The target is a bacterial type II toxin-antitoxin system mRNA interferase toxin of the RelE/StbE family.

Target sequence: MKFYRSNKFKKSYKKRILFNKNLEEQVDERIIRFSENPADPLLKDHALKGKLAGLRSFSITGDIRIVYKKESDLIILYDIGSHNQVYK

Starting antibody Fv, with heavy (HC) and light (LC) chains each numbered sequentially: VH: QVQLVQSGAEVKKPGSSVKVSCKASGGGFDFYAIHWVRQAPGQGLEWMGGISLIHGKTDYNQRFKGRVTITADESTSTAYMELSSLRSEDTAVYYCARTKDISVPIIVLAYWGQGTLVTVSS VL: DIVMTQTPLSLSVTPGQPASISCRSSQSLDLLDGLSSLHWYLQKPGQSPQLLIYFSSSRASGVPDRFSGSGSGTDFTLKISRVEAEDVGVYYCMQSSENSATFGQGTKLEIK

A model of the two together, with the target as the first chain:
Amino acid sequence: MKFYRSNKFKKSYKKRILFNKNLEEQVDERIIRFSENPADPLLKDHALKGKLAGLRSFSITGDIRIVYKKESDLIILYDIGSHNQVYK
Amino acid sequence: QVQLVQSGAEVKKPGSSVKVSCKASGGGFDFYAIHWVRQAPGQGLEWMGGISLIHGKTDYNQRFKGRVTITADESTSTAYMELSSLRSEDTAVYYCARTKDISVPIIVLAYWGQGTLVTVSS
Amino acid sequence: DIVMTQTPLSLSVTPGQPASISCRSSQSLDLLDGLSSLHWYLQKPGQSPQLLIYFSSSRASGVPDRFSGSGSGTDFTLKISRVEAEDVGVYYCMQSSENSATFGQGTKLEIK
Repeated sequence: MKFYRSNKFKKSYKKRILFNKNLEEQVDERIIRFSENPADPLLKDHALKGKLAGLRSFSITGDIRIVYKKESDLIILYDIGSHNQVYK
Repeated sequence: QVQLVQSGAEVKKPGSSVKVSCKASGGGFDFYAIHWVRQAPGQGLEWMGGISLIHGKTDYNQRFKGRVTITADESTSTAYMELSSLRSEDTAVYYCARTKDISVPIIVLAYWGQGTLVTVSS
Repeated sequence: DIVMTQTPLSLSVTPGQPASISCRSSQSLDLLDGLSSLHWYLQKPGQSPQLLIYFSSSRASGVPDRFSGSGSGTDFTLKISRVEAEDVGVYYCMQSSENSATFGQGTKLEIK
């Protein structure tokens, strides 16, 4: 499983996650967990609807999540942030 | 916990090769990069190169081009650095180090192995 | 090639006094997003290097707040507000990209 970071993801990560040590570590743990088992119940991985149709998300914390797209064996990280930030 | 454990000290003759191992624990080996940094006695730190499995790439300091080969074994979470055509000035402590974050591609070396002394003498 | 120059190369400090170490690069280390790709490491006697500061001013986990980093462009500074005995060692700045890194020559900090 290979990961690609979109420019939007990099920007959101820098703005919302970077330099928060606990969040940085939680993001890394959840990316690794997702790569091992995307169906892990802790991740709450699910398809998105509406204007985000075709994208999926999985949880980092109770409020922080990653929005991504799966293309074959490539995972394109699209956005990261709170529920209100990424589903807007 | 992230730990990097390196193979033991080696004594080598000029013209031979050395291969140092670096076993990483703490998970996520395939997502981080492992870099190699050496330090000759009484000298500063010198970046040699690194390997990133998530990007499928290896990068080398041009000073060592042709003499350094960096590889990894995903099944054992172990990185290797091989230095060939050894000279006396290659006597140094060789460190492996792991990058800080999966999501930040800029090299920031947050976790370091204990170092491996390689002595090159006649 | 980017050249990293540290000053001073050696520093002798009375405990409790401040210390300041400069690092200068031959090219700007500023990224497009406003971060500077300049990091600081400490190597205590007989130990492996440890990360102190990353992206010019962010302290790594477990690093005391008496350590601070600043600077942008080509000029960067590491400050220790009050030097303690455990701060003895060699301090290195490092510039980096996604595929290369260059250390400064190091600054040895000693206690008077």

All complexes here are computed models, and every binding outcome is predicted rather than measured.

As far as predicted binding goes, I to Y at HC position 102 is detrimental. The isoleucine, in CDR-H3, lies against target D28, I31 and I32, while its backbone hydrogen-bonds to target R5 and D28. The tyrosine variant cannot be placed reliably, perhaps because the ring is too bulky for this helical surface. The starting design remains the parent.

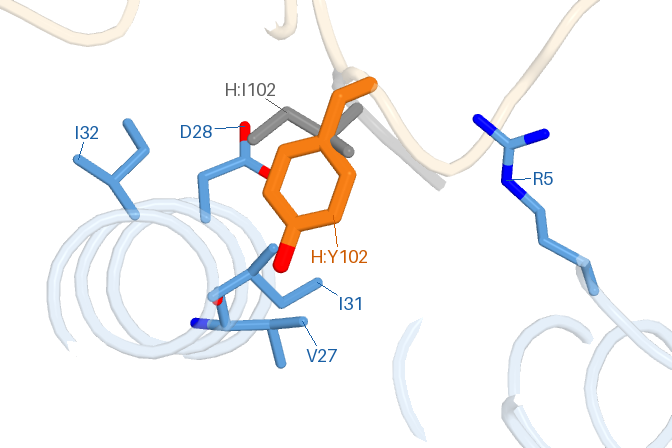
I to Y at HC position 102 is overlaid on the parent's pose, with the old side chain gray, the new one orange and target R5, D28, I31 and I32 blue. Only one of the repeated predictions is pictured each time, with dashes for its possible hydrogen bonds; the text follows the consensus of the predictions, so the two can differ.

The variant with S to L at HC position 103 is predicted to bind better than the parent. Serine meets only target F9 and Y13, whereas leucine also reaches I31 and L77, probably filling a hydrophobic pocket more completely. A backbone hydrogen bond to target R5 appears here as the one from HC I102 disappears. This variant becomes the parent.

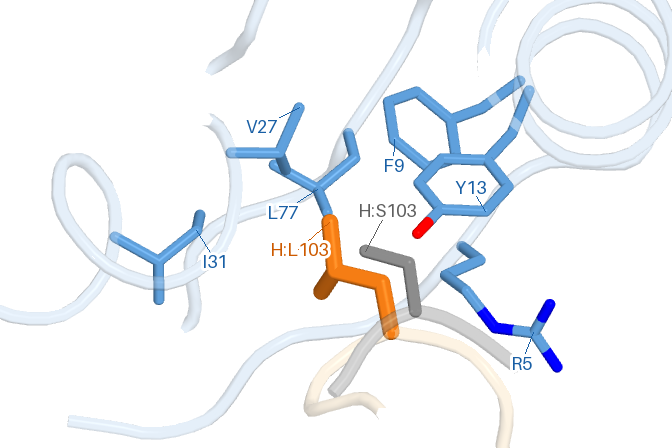
S to L at HC position 103 is shown with target R5, F9, Y13, I31 and L77.

Y to R at HC position 32, within CDR-H1, strongly disfavors modelled binding. Tyrosine rests on target D28 and hydrogen-bonds to it. Arginine could in principle pair with that acid, but the variant has no dependable pose, which suggests that charge cannot replace the ring's fit. Tyrosine stays.

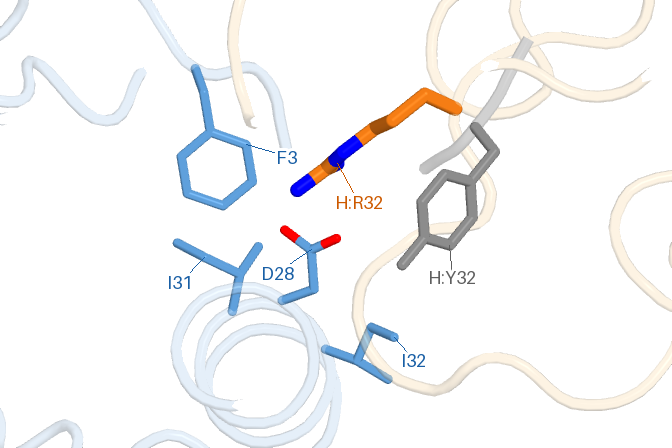
Y to R at HC position 32 is overlaid on the parent's pose near target F3, D28, I31 and I32.

With G to T at HC position 28, the direction of predicted binding is sharply downward. This CDR-H1 glycine only grazes target I32, and the variant's placement is uncertain, so contacts explain little. The loop may need glycine's backbone freedom or lack room for a branched side chain. Glycine is kept.

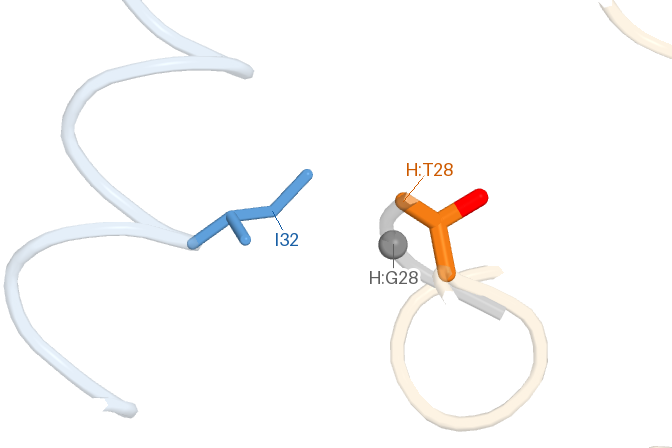
G to T at HC position 28 is shown beside target I32.

Y to F at HC position 32 doesn't appreciably move predicted binding. Phenylalanine gives up the hydrogen bond to target D28 but still lies against that residue. Taken with the arginine result, this suggests that the ring matters more than its hydroxyl. The parent keeps tyrosine.

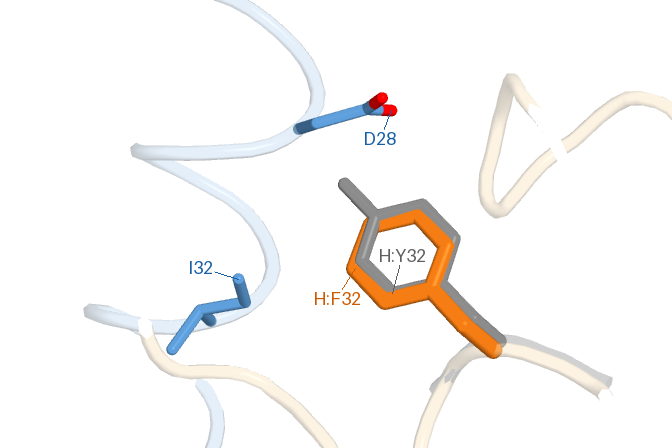
Y to F at HC position 32 is shown with target D28 and I32.

For modelled binding, L to D at HC position 103 is severely detrimental. Leucine sits among target F9, Y13, I31 and L77, while the aspartate variant finds no convincing pose. Burying a carboxylate among these largely nonpolar groups would probably strip away its water with little in return. Leucine is retained.

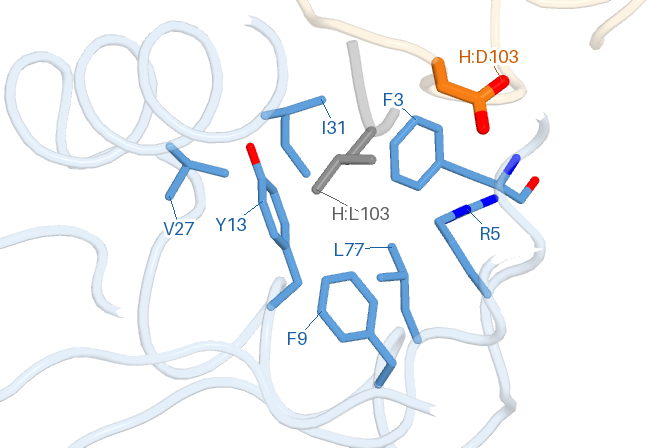
L to D at HC position 103 is overlaid on the parent's pose among target F9, Y13, I31 and L77.

Set against the parent, the variant with H to F at HC position 55 is predicted to bind far better. Histidine, in CDR-H2, hardly reaches target F3, whereas phenylalanine lies against both F3 and R5. A more hydrophobic ring plausibly suits an aromatic neighbor and the long arginine side chain.

Nearby, the HC L53 backbone gains a hydrogen bond to target K2, and HC I54 forms one with target F3, backbone to backbone. HC L103 also reaches target V27. In exchange, HC P105 leaves target R5, and target K14 loses its contact with LC L35 and its hydrogen bond to the LC D33 backbone. The benefit may therefore reflect a broader resettling of the interface. This variant becomes the parent.

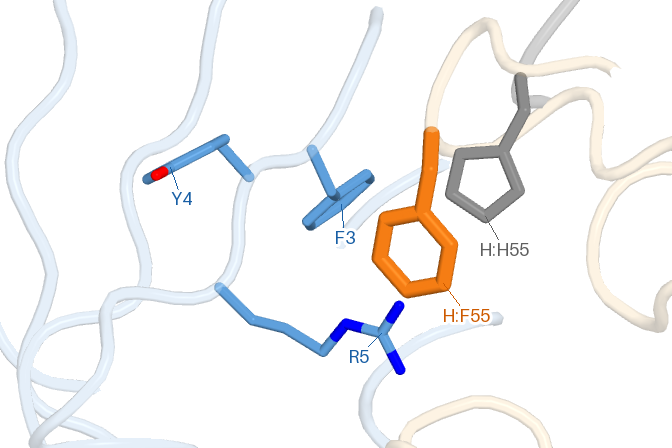
H to F at HC position 55 is shown with target F3, Y4 and R5.

V to S at HC position 104, within CDR-H3, favors predicted binding. Both residues touch target Y13 and make a backbone hydrogen bond to target R5, so local contacts do not explain the gain. Elsewhere, HC P105 gains contact with target Y13 and LC E98 with target K10, while LC D33 loses its contact and salt bridge with target K14, and LC Y54 leaves target F19. The smaller side chain may let the loops seat differently. The substitution is carried forward.

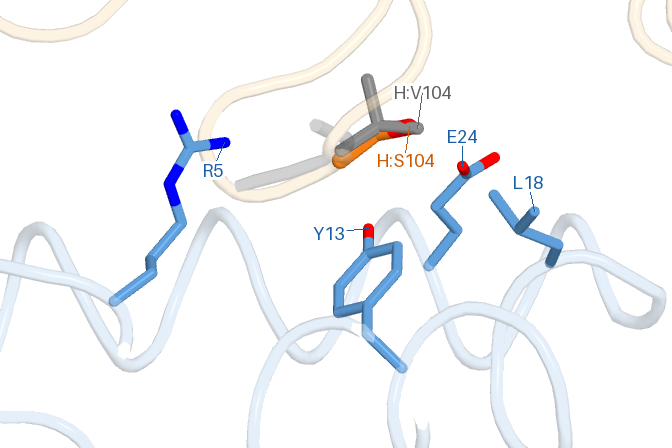
V to S at HC position 104 is shown with target R5, Y13, L18 and E24.

With K to T at HC position 57, predicted binding shows no clear shift. The CDR-H2 lysine only brushes target R5, and threonine makes no lasting contact. Removing a positive charge near that arginine brings no evident benefit, and the parent is unchanged.

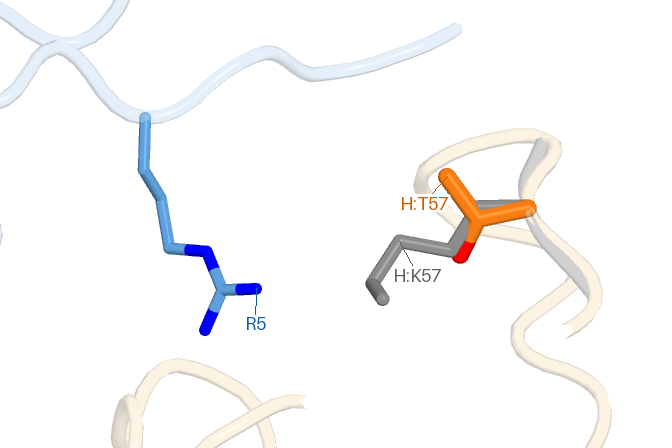
K to T at HC position 57 is shown near target R5.

L to W at LC position 35 leaves computed binding about where it is. Leucine, in CDR-L1, touches target loop residues L18 and F19, but tryptophan keeps only F19. LC L32 picks up target K14 while HC L103 loses target V27, so gains and losses may cancel. Leucine stays.

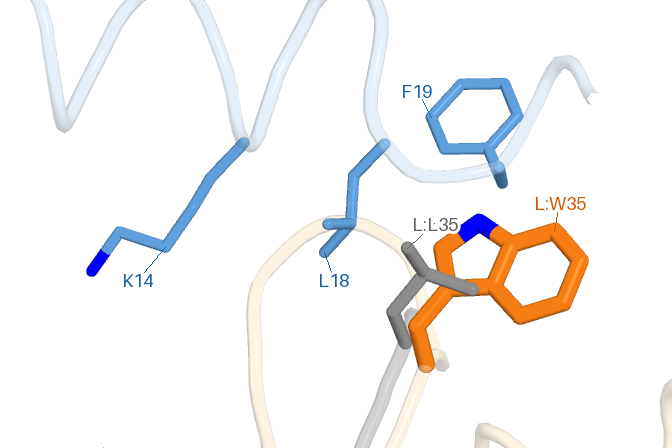
L to W at LC position 35 is shown with target K14, L18 and F19.

As far as predicted binding goes, L to F at LC position 35 is neutral. This ring likewise holds target F19 and gives up L18. LC L31 now meets target F19, and HC L103 again loses target V27. Extra aromatic bulk seems to add nothing here, and the substitution is not adopted.

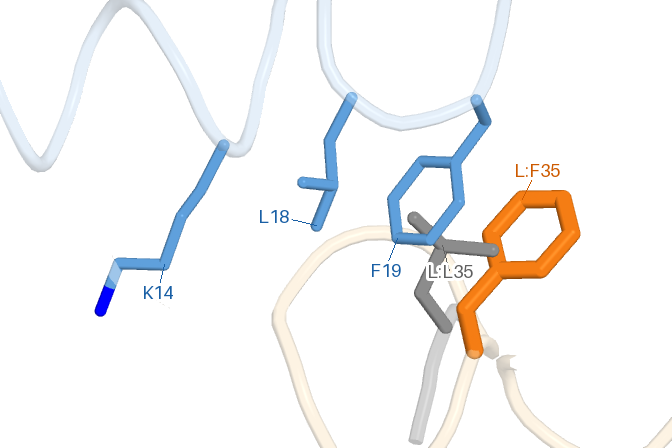
L to F at LC position 35 is shown with target K14, L18 and F19.

The variant with L to F at HC position 103 is predicted to bind far worse than the parent. Phenylalanine keeps the backbone hydrogen bond to target R5 and the contacts with target F9, Y13, I31 and L77, adding F3 and I66 while losing V27. Those contacts do not account for the drop. The rigid ring may strain a pocket that fits leucine, so touching more residues need not mean fitting better. Leucine is kept.

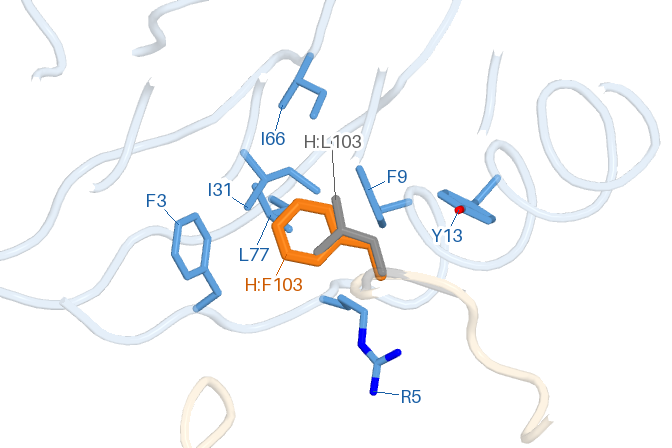
L to F at HC position 103 is shown among target F3, F9, Y13, I31, I66 and L77.

L to D at LC position 32, within CDR-L1, has a neutral influence on modelled binding. Leucine leans on target K11, whereas aspartate scarcely reaches it and forms no salt bridge, despite the complementary charge. LC D33 gains contact with target K15, and LC E98 no longer lies against target K10. The parent stands.

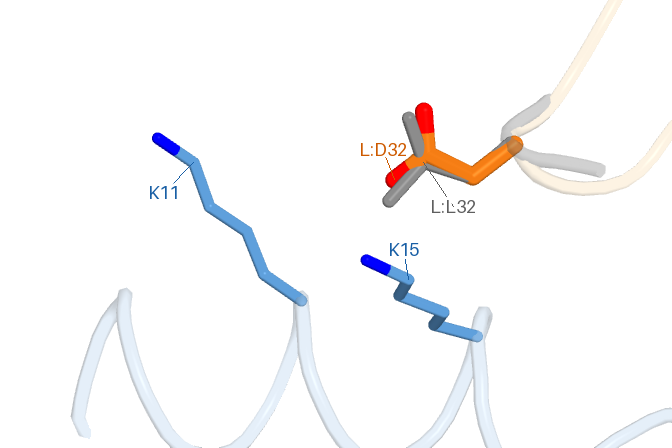
L to D at LC position 32 is shown with target K11 and K15.

With D to I at LC position 33, predicted binding stays roughly level. Aspartate touches target F19 in the parent, but isoleucine has no consistent partner, and HC D101 also loses its packing against target E24. Neither contact appears essential. Aspartate is retained.

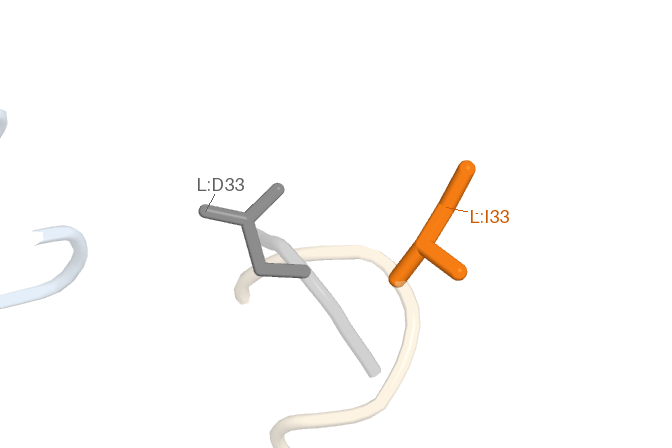
D to I at LC position 33 is shown with the parent overlaid on the variant's pose and no target residue close enough to draw.

E to Y at LC position 98 greatly impairs predicted binding. The CDR-L3 glutamate lies against target K10 and forms a salt bridge with it, whereas tyrosine makes only glancing contact. Loss of the charge pair is the likeliest cause, although the ring's bulk may contribute. Glutamate stays.

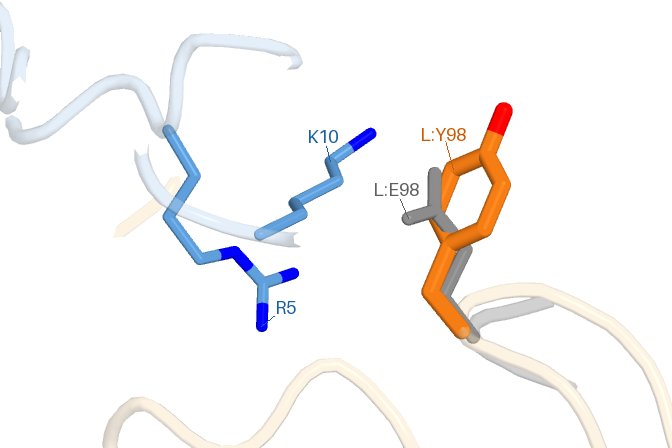
E to Y at LC position 98 is shown with target R5 and K10.

For computed binding, L to M at LC position 32 is neutral. The flexible methionine trades leucine's contact with target K11 for one with K15. Together with the aspartate variant, this points to a tolerant position at the rim of the interface. The parent keeps leucine.

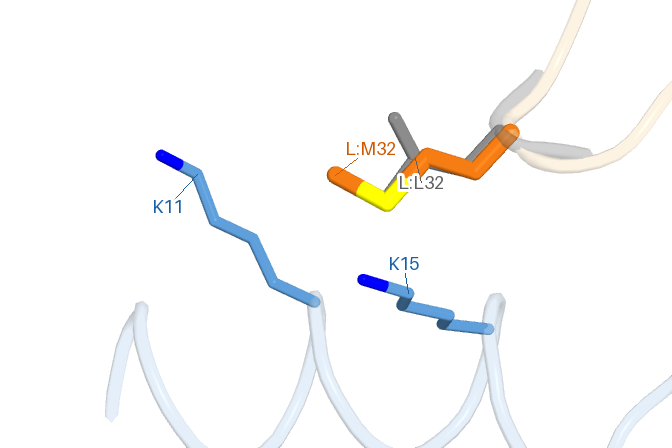
L to M at LC position 32 is shown with target K11 and K15.

The variant with K to G at HC position 57 is predicted to bind about as well as the parent. The faint contact with target R5 disappears, as it does with threonine, so the lysine side chain probably contributes little. The substitution is not carried forward.

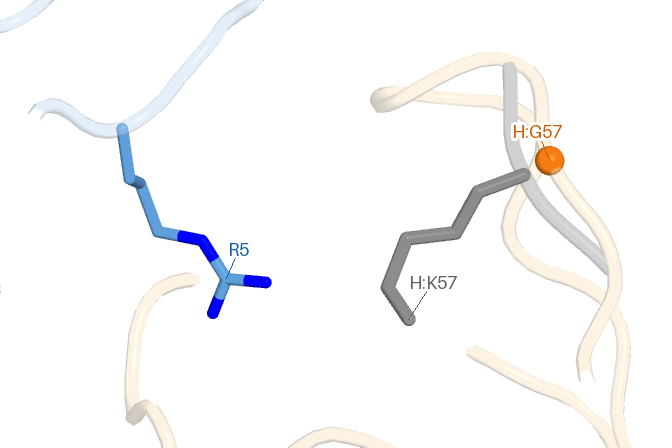
K to G at HC position 57 is shown near target R5.

The best design overall combines S to L at HC position 103, H to F at HC position 55 and V to S at HC position 104. It is predicted to bind far better than the starting design, and its interface is modelled with confidence.

Final sequence: VH: QVQLVQSGAEVKKPGSSVKVSCKASGGGFDFYAIHWVRQAPGQGLEWMGGISLIFGKTDYNQRFKGRVTITADESTSTAYMELSSLRSEDTAVYYCARTKDILSPIIVLAYWGQGTLVTVSS VL: DIVMTQTPLSLSVTPGQPASISCRSSQSLDLLDGLSSLHWYLQKPGQSPQLLIYFSSSRASGVPDRFSGSGSGTDFTLKISRVEAEDVGVYYCMQSSENSATFGQGTKLEIK

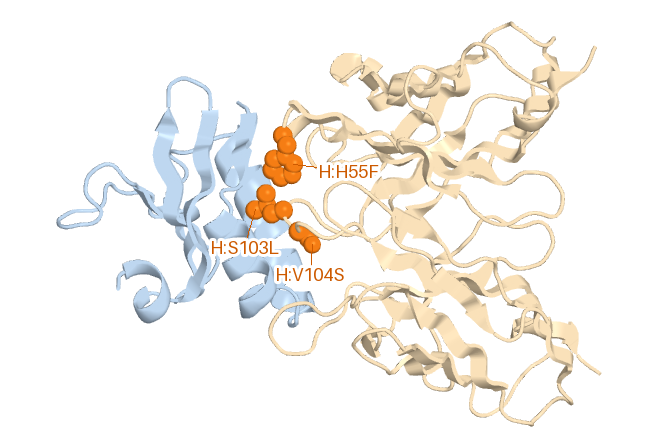
The whole final complex is shown with the target pale blue, the binder pale orange and the side chains that differ from the start as orange spheres.

The predictions favor a binder built around closely fitted hydrophobic side chains on the heavy chain. HC position 103 does best with leucine, set among target F9, Y13, V27, I31 and L77. HC position 102 prefers isoleucine to tyrosine against target D28, I31 and I32. Phenylalanine at HC position 55 covers target F3 and R5, and either tyrosine or phenylalanine at HC position 32 suits target D28. Small residues are favored alongside these, with serine at HC position 104 and glycine at HC position 28. On the light chain, the clearest preference is for glutamate at position 98, paired with target K10.

The models argue against aromatic bulk at HC positions 102 and 103, an acid in the hydrophobic pocket, arginine at HC position 32, threonine at HC position 28 and tyrosine at LC position 98. HC position 57 and LC positions 32, 33 and 35 tolerate the substitutions tried, but offer no predicted gain from them.